Target: acyl carrier protein from Rothia

Target sequence: MTETPVNTASLEEFVTQQVIDMGVPASTVKLDAKIDSMGLDSLDVVELTQAVKKQLMIPVKPKDFENAATLQDAVDVIREKAQEK

Starting nanobody binder, numbered sequentially: EVQLVESGGGLVQPGGSLRLSCAASGFTLSSYVMSWVRQAPGKGLEWIGRIYLNGRAFYNPSLESLVTISRDNSKNTLYLQMNSLRAEDTATYYCARAVSVESGGSYYRVLDVWGQGTTVTVSS

Every structure and outcome here is a computed prediction, and no binding was measured.

## Candidate 1

Q: Binder Phe58 rests against target Leu43 and Val46, while binder Ser100 grazes target Gly23. Do F58Y and S100M make a weaker binder?

A: No, a stronger one is predicted, and it becomes the running best. Tyr58 keeps the same partners, Met100 covers target Gly23, Val24, Pro25 and Gly39, and binder Tyr107 reaches Pro25. Fuller nonpolar packing probably helps, though neither change is tested alone.

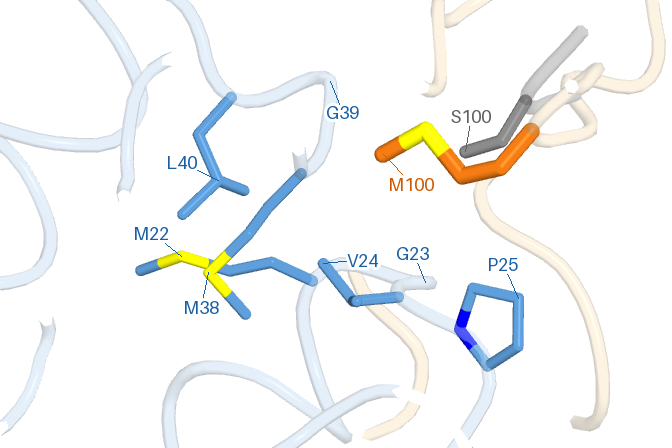
S100M beside target Gly23, Val24 and Pro25, with the old side chain gray, the new one orange and target residues blue. Each close-up shows one of several predicted models, with close polar atoms joined by dashes; the text goes by what most predictions agree on, which may be fewer bonds.

## Candidate 2

Q: Binder Leu53 touches target Asp21, Arg56 pairs with target Glu47, and Tyr58 meets target Leu43 and Val46. After L53K, R56F and Y58R, is binding more or less avid?

A: More avid, the model suggests, and all three changes carry forward. Lys53 keeps the backbone hydrogen bond to Asp21, and Phe56 leans on Glu47. Arg58 touches Val46 and takes over the Glu47 salt bridge, a plausible but unisolated contributor.

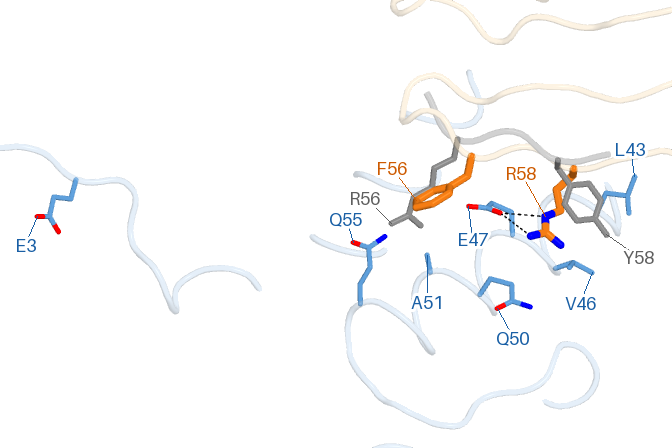
Y58R and R56F near target Leu43, Val46 and Glu47.

## Candidate 3

Q: Binder Lys53, Arg58 and Ser106 contact target Asp21, Glu47 and Ser37, respectively. Do K53L, R58Y and S106R reduce affinity?

A: Yes, predicted affinity falls sharply, so the running best stands. Leu53 still holds Asp21, and Arg106 gains a salt bridge to target Asp36. Tyr58 touches Glu47 without pairing with its charge, a loss that may outweigh the new bridge.

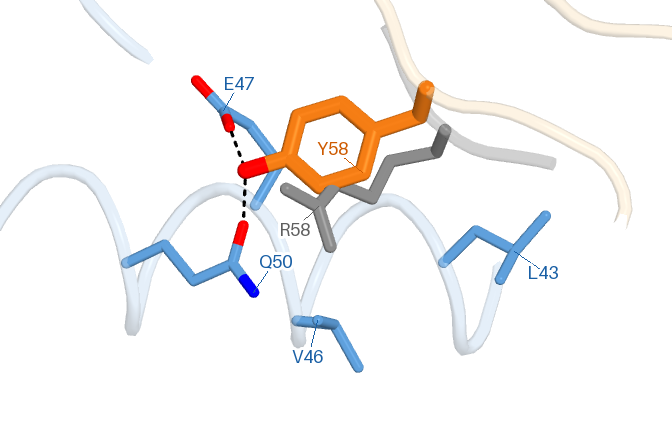
R58Y near target Val46 and Glu47.

## Candidate 4

Q: Binder Lys53 lies against target Asp21, their backbones hydrogen-bonded. Is K53L alone a gain or a loss?

A: Seemingly neither: the prediction is a wash, and Lys53 stays. Leucine keeps both interactions, though binder Tyr107 slips off target Pro25. A bond between backbones presumably works with either side chain.

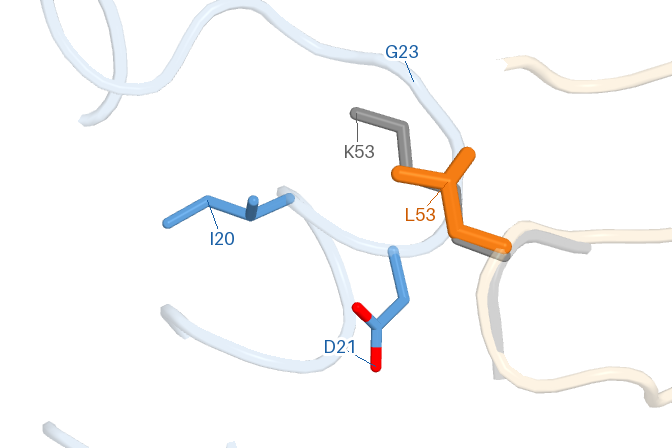
K53L beside target Ile20, Asp21 and Gly23.

## Candidate 5

Q: Binder Phe56 leans on target Glu47. How does F56R alter recognition?

A: Predicted recognition improves, giving a new running best. The restored Arg56 keeps that contact and adds a salt bridge alongside binder Arg58's. A positive group likely suits this carboxylate better than a nonpolar ring does.

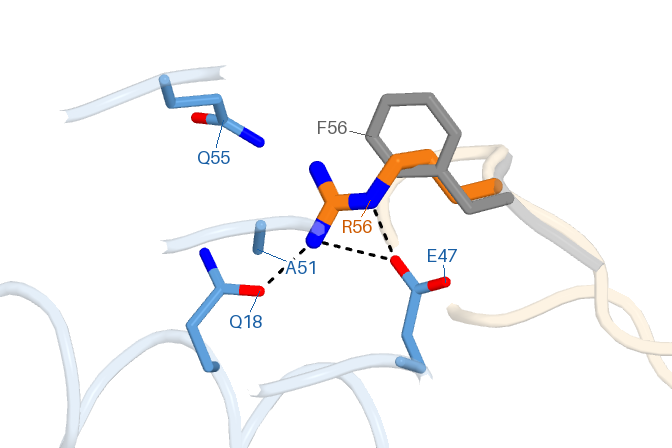
F56R near target Glu47 and Ala51.

## Candidate 6

Q: Binder Tyr52 hydrogen-bonds to target Asp44, Lys53 meets target Asp21, and Tyr107 covers target Pro25, Thr28 and Met38. Do Y52R, K53N and Y107I give tighter binding than the running best?

A: No, far looser binding is predicted, and the changes are dropped. The model cannot place this binder reliably, so its new contacts are unknown. Removing both aromatic rings may cost too much packing.

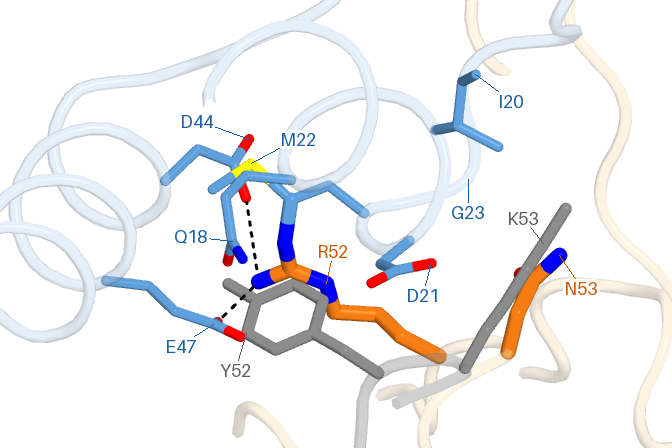
Y52R and K53N near target Asp21, Met22 and Asp44.

## Candidate 7

Q: Binder Tyr52 sits against target Met22, Asp44 and Glu47, while binder Lys53 meets target Asp21 and Arg56 pairs with Glu47. Do Y52M, K53H and R56L weaken binding?

A: Yes, greatly in the prediction, and the running best stays. No dependable arrangement emerges. Methionine lacks tyrosine's hydroxyl and leucine lacks arginine's charge, which could leave the target's acids short of partners.

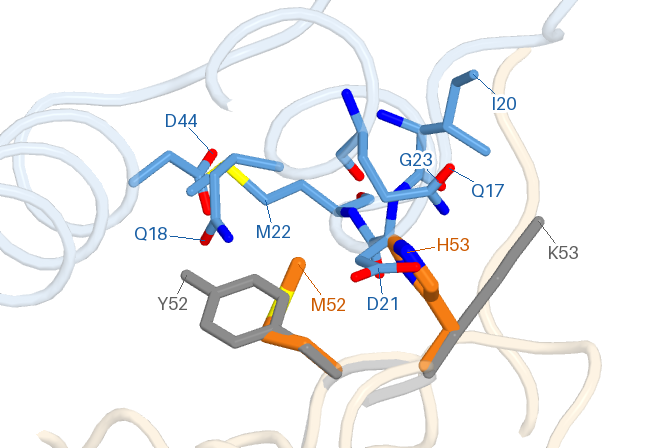
Y52M and K53H, laid onto the earlier design's pose, near target Asp21, Met22 and Asp44.

## Candidate 8

Q: Binder Arg50 pairs with target Asp41 and Asp44, Gly105 brushes target Ser37, and Arg109 engages Asp44 and the target's Met22 backbone. After R50N, G105S and R109K, is binding more or less avid?

A: Much less avid, as modelled, so none is kept. Asn50 has no stable contact, Ser105 remains marginal, and Lys109 holds only Asp44. Binder Arg58 gains target Leu43 but loses its bridge to target Glu47. A depleted charge network is the likely cause.

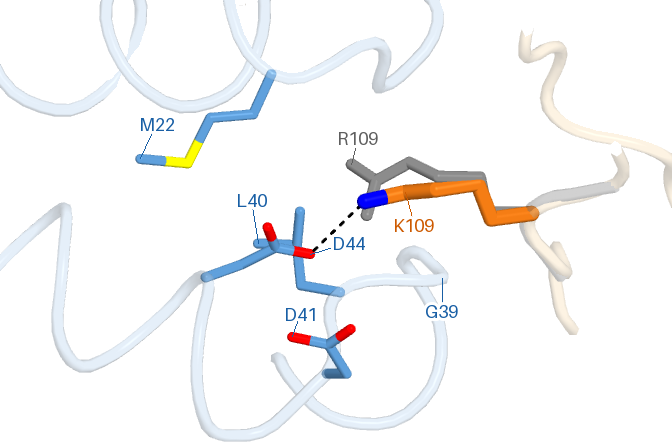
R109K near target Met22, Asp41 and Asp44.

## Candidate 9

Q: Binder Lys53 meets target Asp21, Arg58 pairs with target Glu47, and Met100 covers the target's Gly23 loop. Do K53L, R58Y and M100Y reduce affinity?

A: Yes, computed affinity drops steeply, and the candidate is set aside. Its placement is uncertain. The missing charge at 58 or a bulky ring at 100 could be responsible.

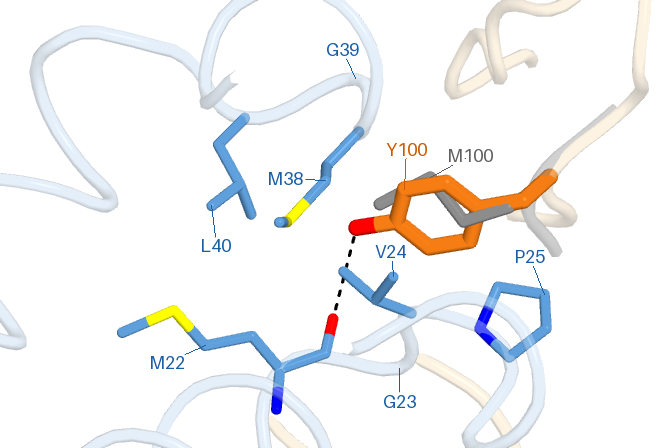
M100Y near target Gly23, Pro25 and Gly39.

## Candidate 10

Q: Binder Asn54 hydrogen-bonds to target Asp21, Tyr108 skims target Gly39, and Arg109 links target Met22 and Asp44. How do N54R, Y108H and R109T alter recognition?

A: Predicted recognition worsens greatly, leaving the running best in place. There is no trustworthy pose to inspect. Threonine cannot form the Asp44 salt bridge, which may be part of the cost.

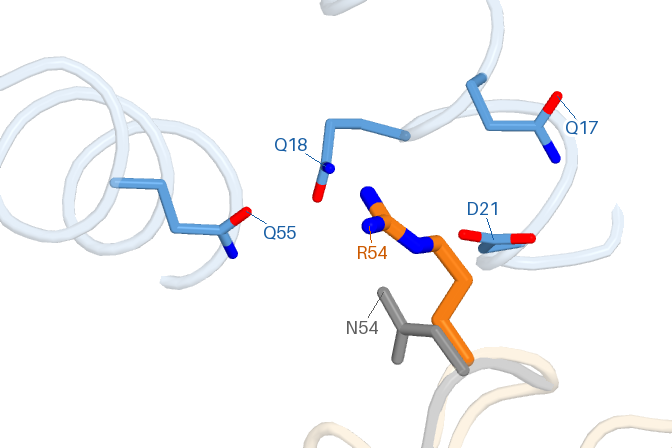
N54R, laid onto the earlier design's pose, near target Gln18 and Asp21.

## Candidate 11

Q: Binder Lys53, Arg58 and Met100 meet the target's Asp21, Glu47 and Gly23 loop, respectively. Do K53L, R58Y and M100V tighten binding?

A: No, modelled binding is far looser, and none carries forward. Leu53 loses its backbone bond, Tyr58 trades the salt bridge for a hydrogen bond, and Val100 bonds to Gly23's backbone but misses target Gly39. Neighbouring contacts also shift. The new bonds apparently cannot offset these losses.

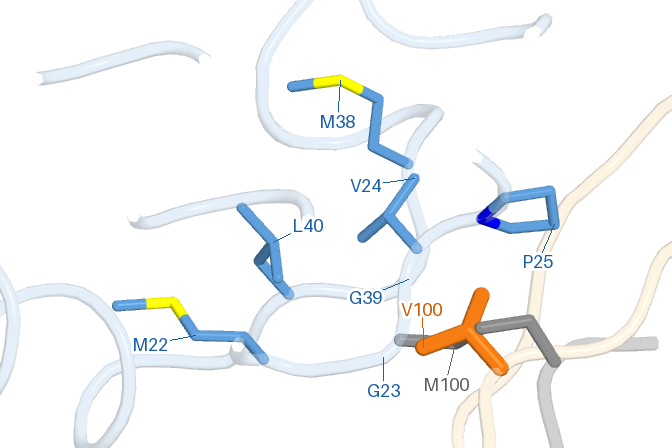
M100V near target Gly23, Val24 and Gly39.

## Candidate 12

Q: Binder Tyr108 only skims target Gly39. Does Y108R make a weaker binder?

A: Not weaker, just about equivalent in the prediction, so Tyr108 stays. Arginine makes equally little contact, suggesting that this side chain contributes little to the interface.

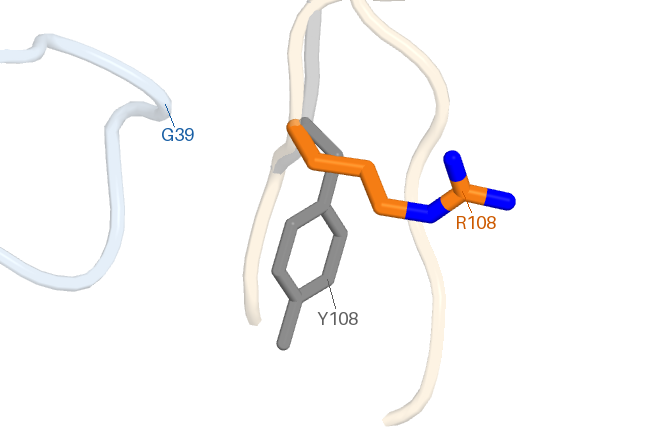
Y108R near target Gly39.

## Candidate 13

Q: Binder Lys53 touches target Asp21, and Met100 spans target Gly23, Val24, Pro25 and Gly39. After K53Y and M100I, is binding more or less avid?

A: Far less avid, by prediction, and both changes are dropped. Tyr53 adds target Ile20 and Gly23, and Ile100 keeps methionine's partners, so these contacts do not explain the loss. However, binder Ser106 and Tyr107 lose packing against target Ser37 and Pro25, respectively. Perhaps the branched isoleucine or the larger tyrosine shifts the fit.

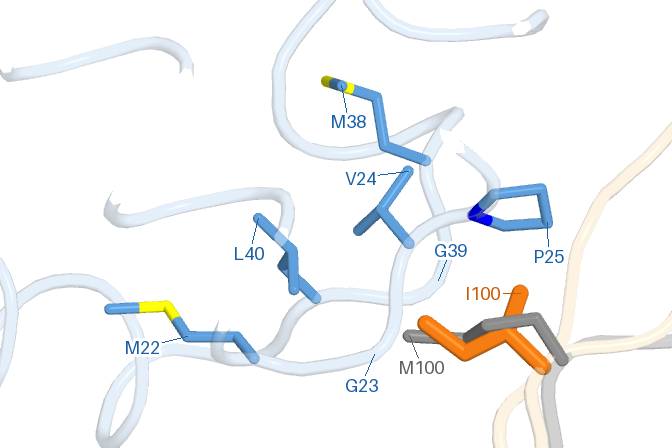
M100I near target Gly23, Pro25 and Gly39.

## Candidate 14

Q: Binder Ser106 rests against target Ser37. Does S106K reduce affinity?

A: No, expected affinity is about the same, and Ser106 is retained. Lysine keeps the Ser37 contact but forms no salt bridge, so its charge probably adds little.

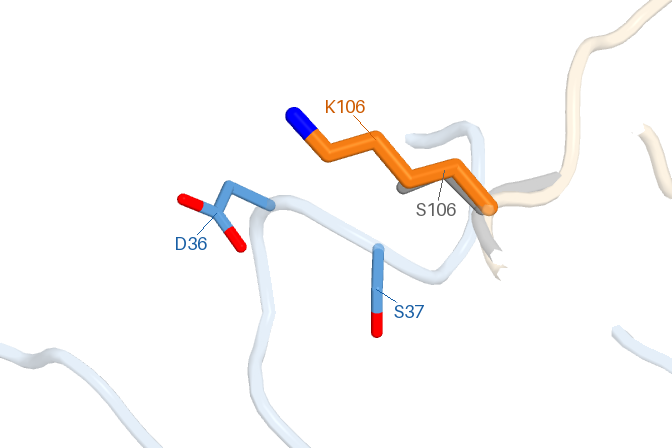
S106K beside target Asp36 and Ser37.

## Candidate 15

Q: Binder Tyr52 and Asn54 hydrogen-bond to target Asp44 and Asp21, respectively, while Tyr107 covers target Pro25, Thr28 and Met38. Are Y52N, N54H and Y107I a gain or a loss?

A: A large predicted loss, so the running best holds. The model finds no convincing placement. As in candidate 6, both tyrosines are replaced, which points to their importance without separating their roles.

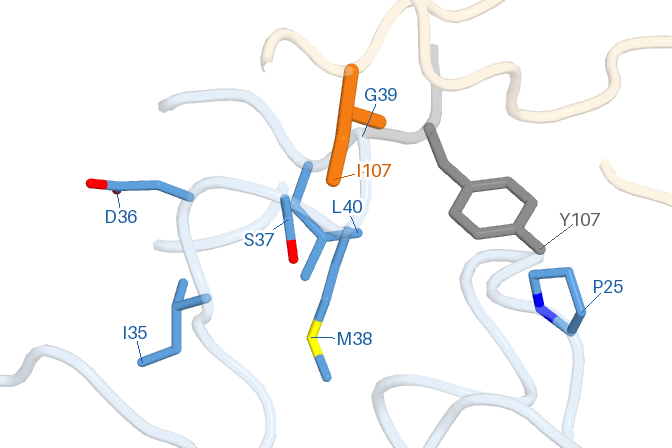
Y107I, laid onto the earlier design's pose, near target Pro25, Ser37 and Met38.

## Candidate 16

Q: Binder Met100 spans the target's Gly23 loop and Gly39, and Ser106 touches target Ser37. How do M100T and S106Y alter recognition?

A: Computed recognition becomes much worse, and neither change is kept. Tyr106 still meets Ser37. Thr100 hydrogen-bonds to Gly23's backbone but nestles only against target Pro25, which binder Tyr107 loses. A short polar side chain probably leaves this surface underfilled, although S106Y may contribute.

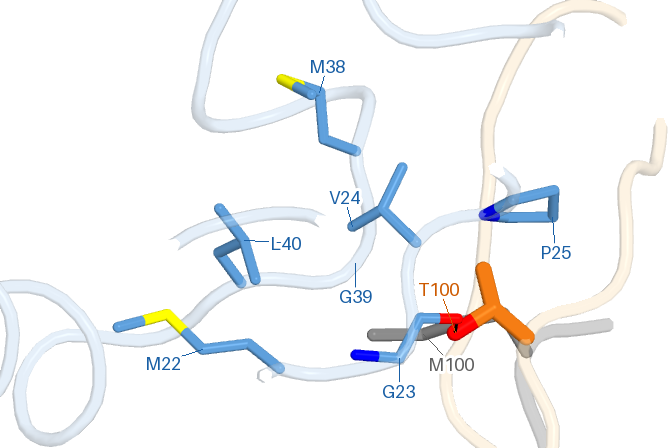
M100T near target Gly23, Val24 and Pro25.

## Candidate 17

Q: Binder Tyr52 lies against target Met22, Asp44 and Glu47, hydrogen-bonding to Asp44. Does Y52R alone give tighter binding than the running best?

A: No, far looser binding is predicted, with no reliable pose, and Tyr52 stays. Nearby acids evidently do not make arginine a good substitute. The site seems to need tyrosine's combination of a flat ring and a hydroxyl.

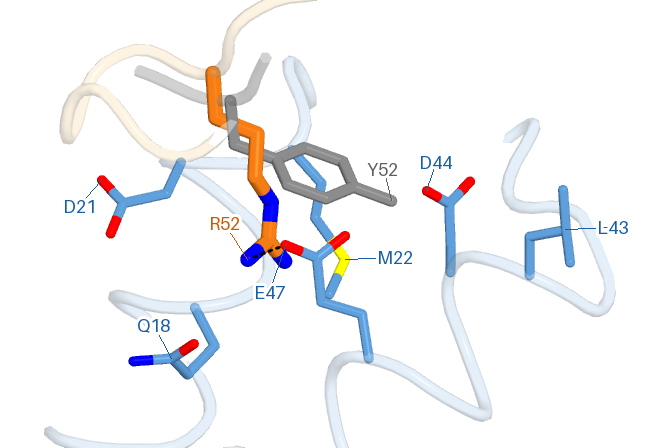
Y52R near target Met22, Asp44 and Glu47.

## What the predictions favor

Candidate 5 is the overall best and is predicted to bind far better than the start. Its net changes are L53K, F58R and S100M.

Final sequence: EVQLVESGGGLVQPGGSLRLSCAASGFTLSSYVMSWVRQAPGKGLEWIGRIYKNGRARYNPSLESLVTISRDNSKNTLYLQMNSLRAEDTATYYCARAVMVESGGSYYRVLDVWGQGTTVTVSS

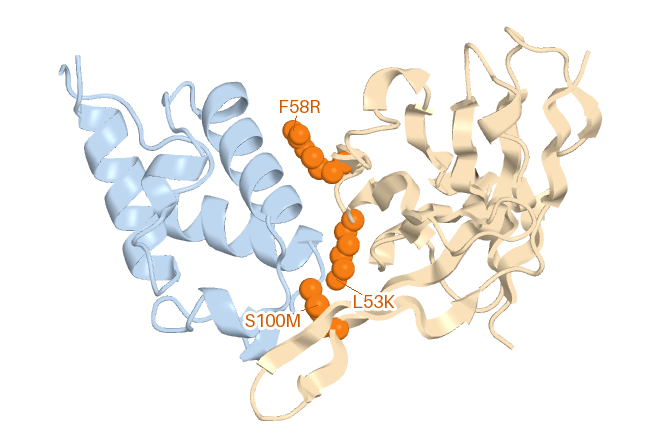
The final complex, with the target pale blue, the binder pale orange and side chains that differ from the start as orange spheres.

The predictions favor a binder that meets this target's acids with well-placed arginines. Binder Arg50 pairs with target Asp41 and Asp44, Arg109 with target Asp44, and Arg56 and Arg58 with target Glu47. Only Arg56's benefit is shown in isolation.

They also favor close packing around those charges: binder Tyr52 against target Met22 and Asp44, a long, flexible, nonpolar Met100 across the target's Gly23 loop, and Tyr107 over target Pro25 and Met38, with backbone bonds to target Ser37 and Gly39. The binder has more latitude at 53 (lysine or leucine), 106 (serine or lysine) and 108 (tyrosine or arginine).

The predictions argue against arginine at 52. Less directly, because the changes come in combinations, they also disfavor removing the interface arginines, replacing Tyr107 with isoleucine, or putting short, branched or aromatic side chains at 100.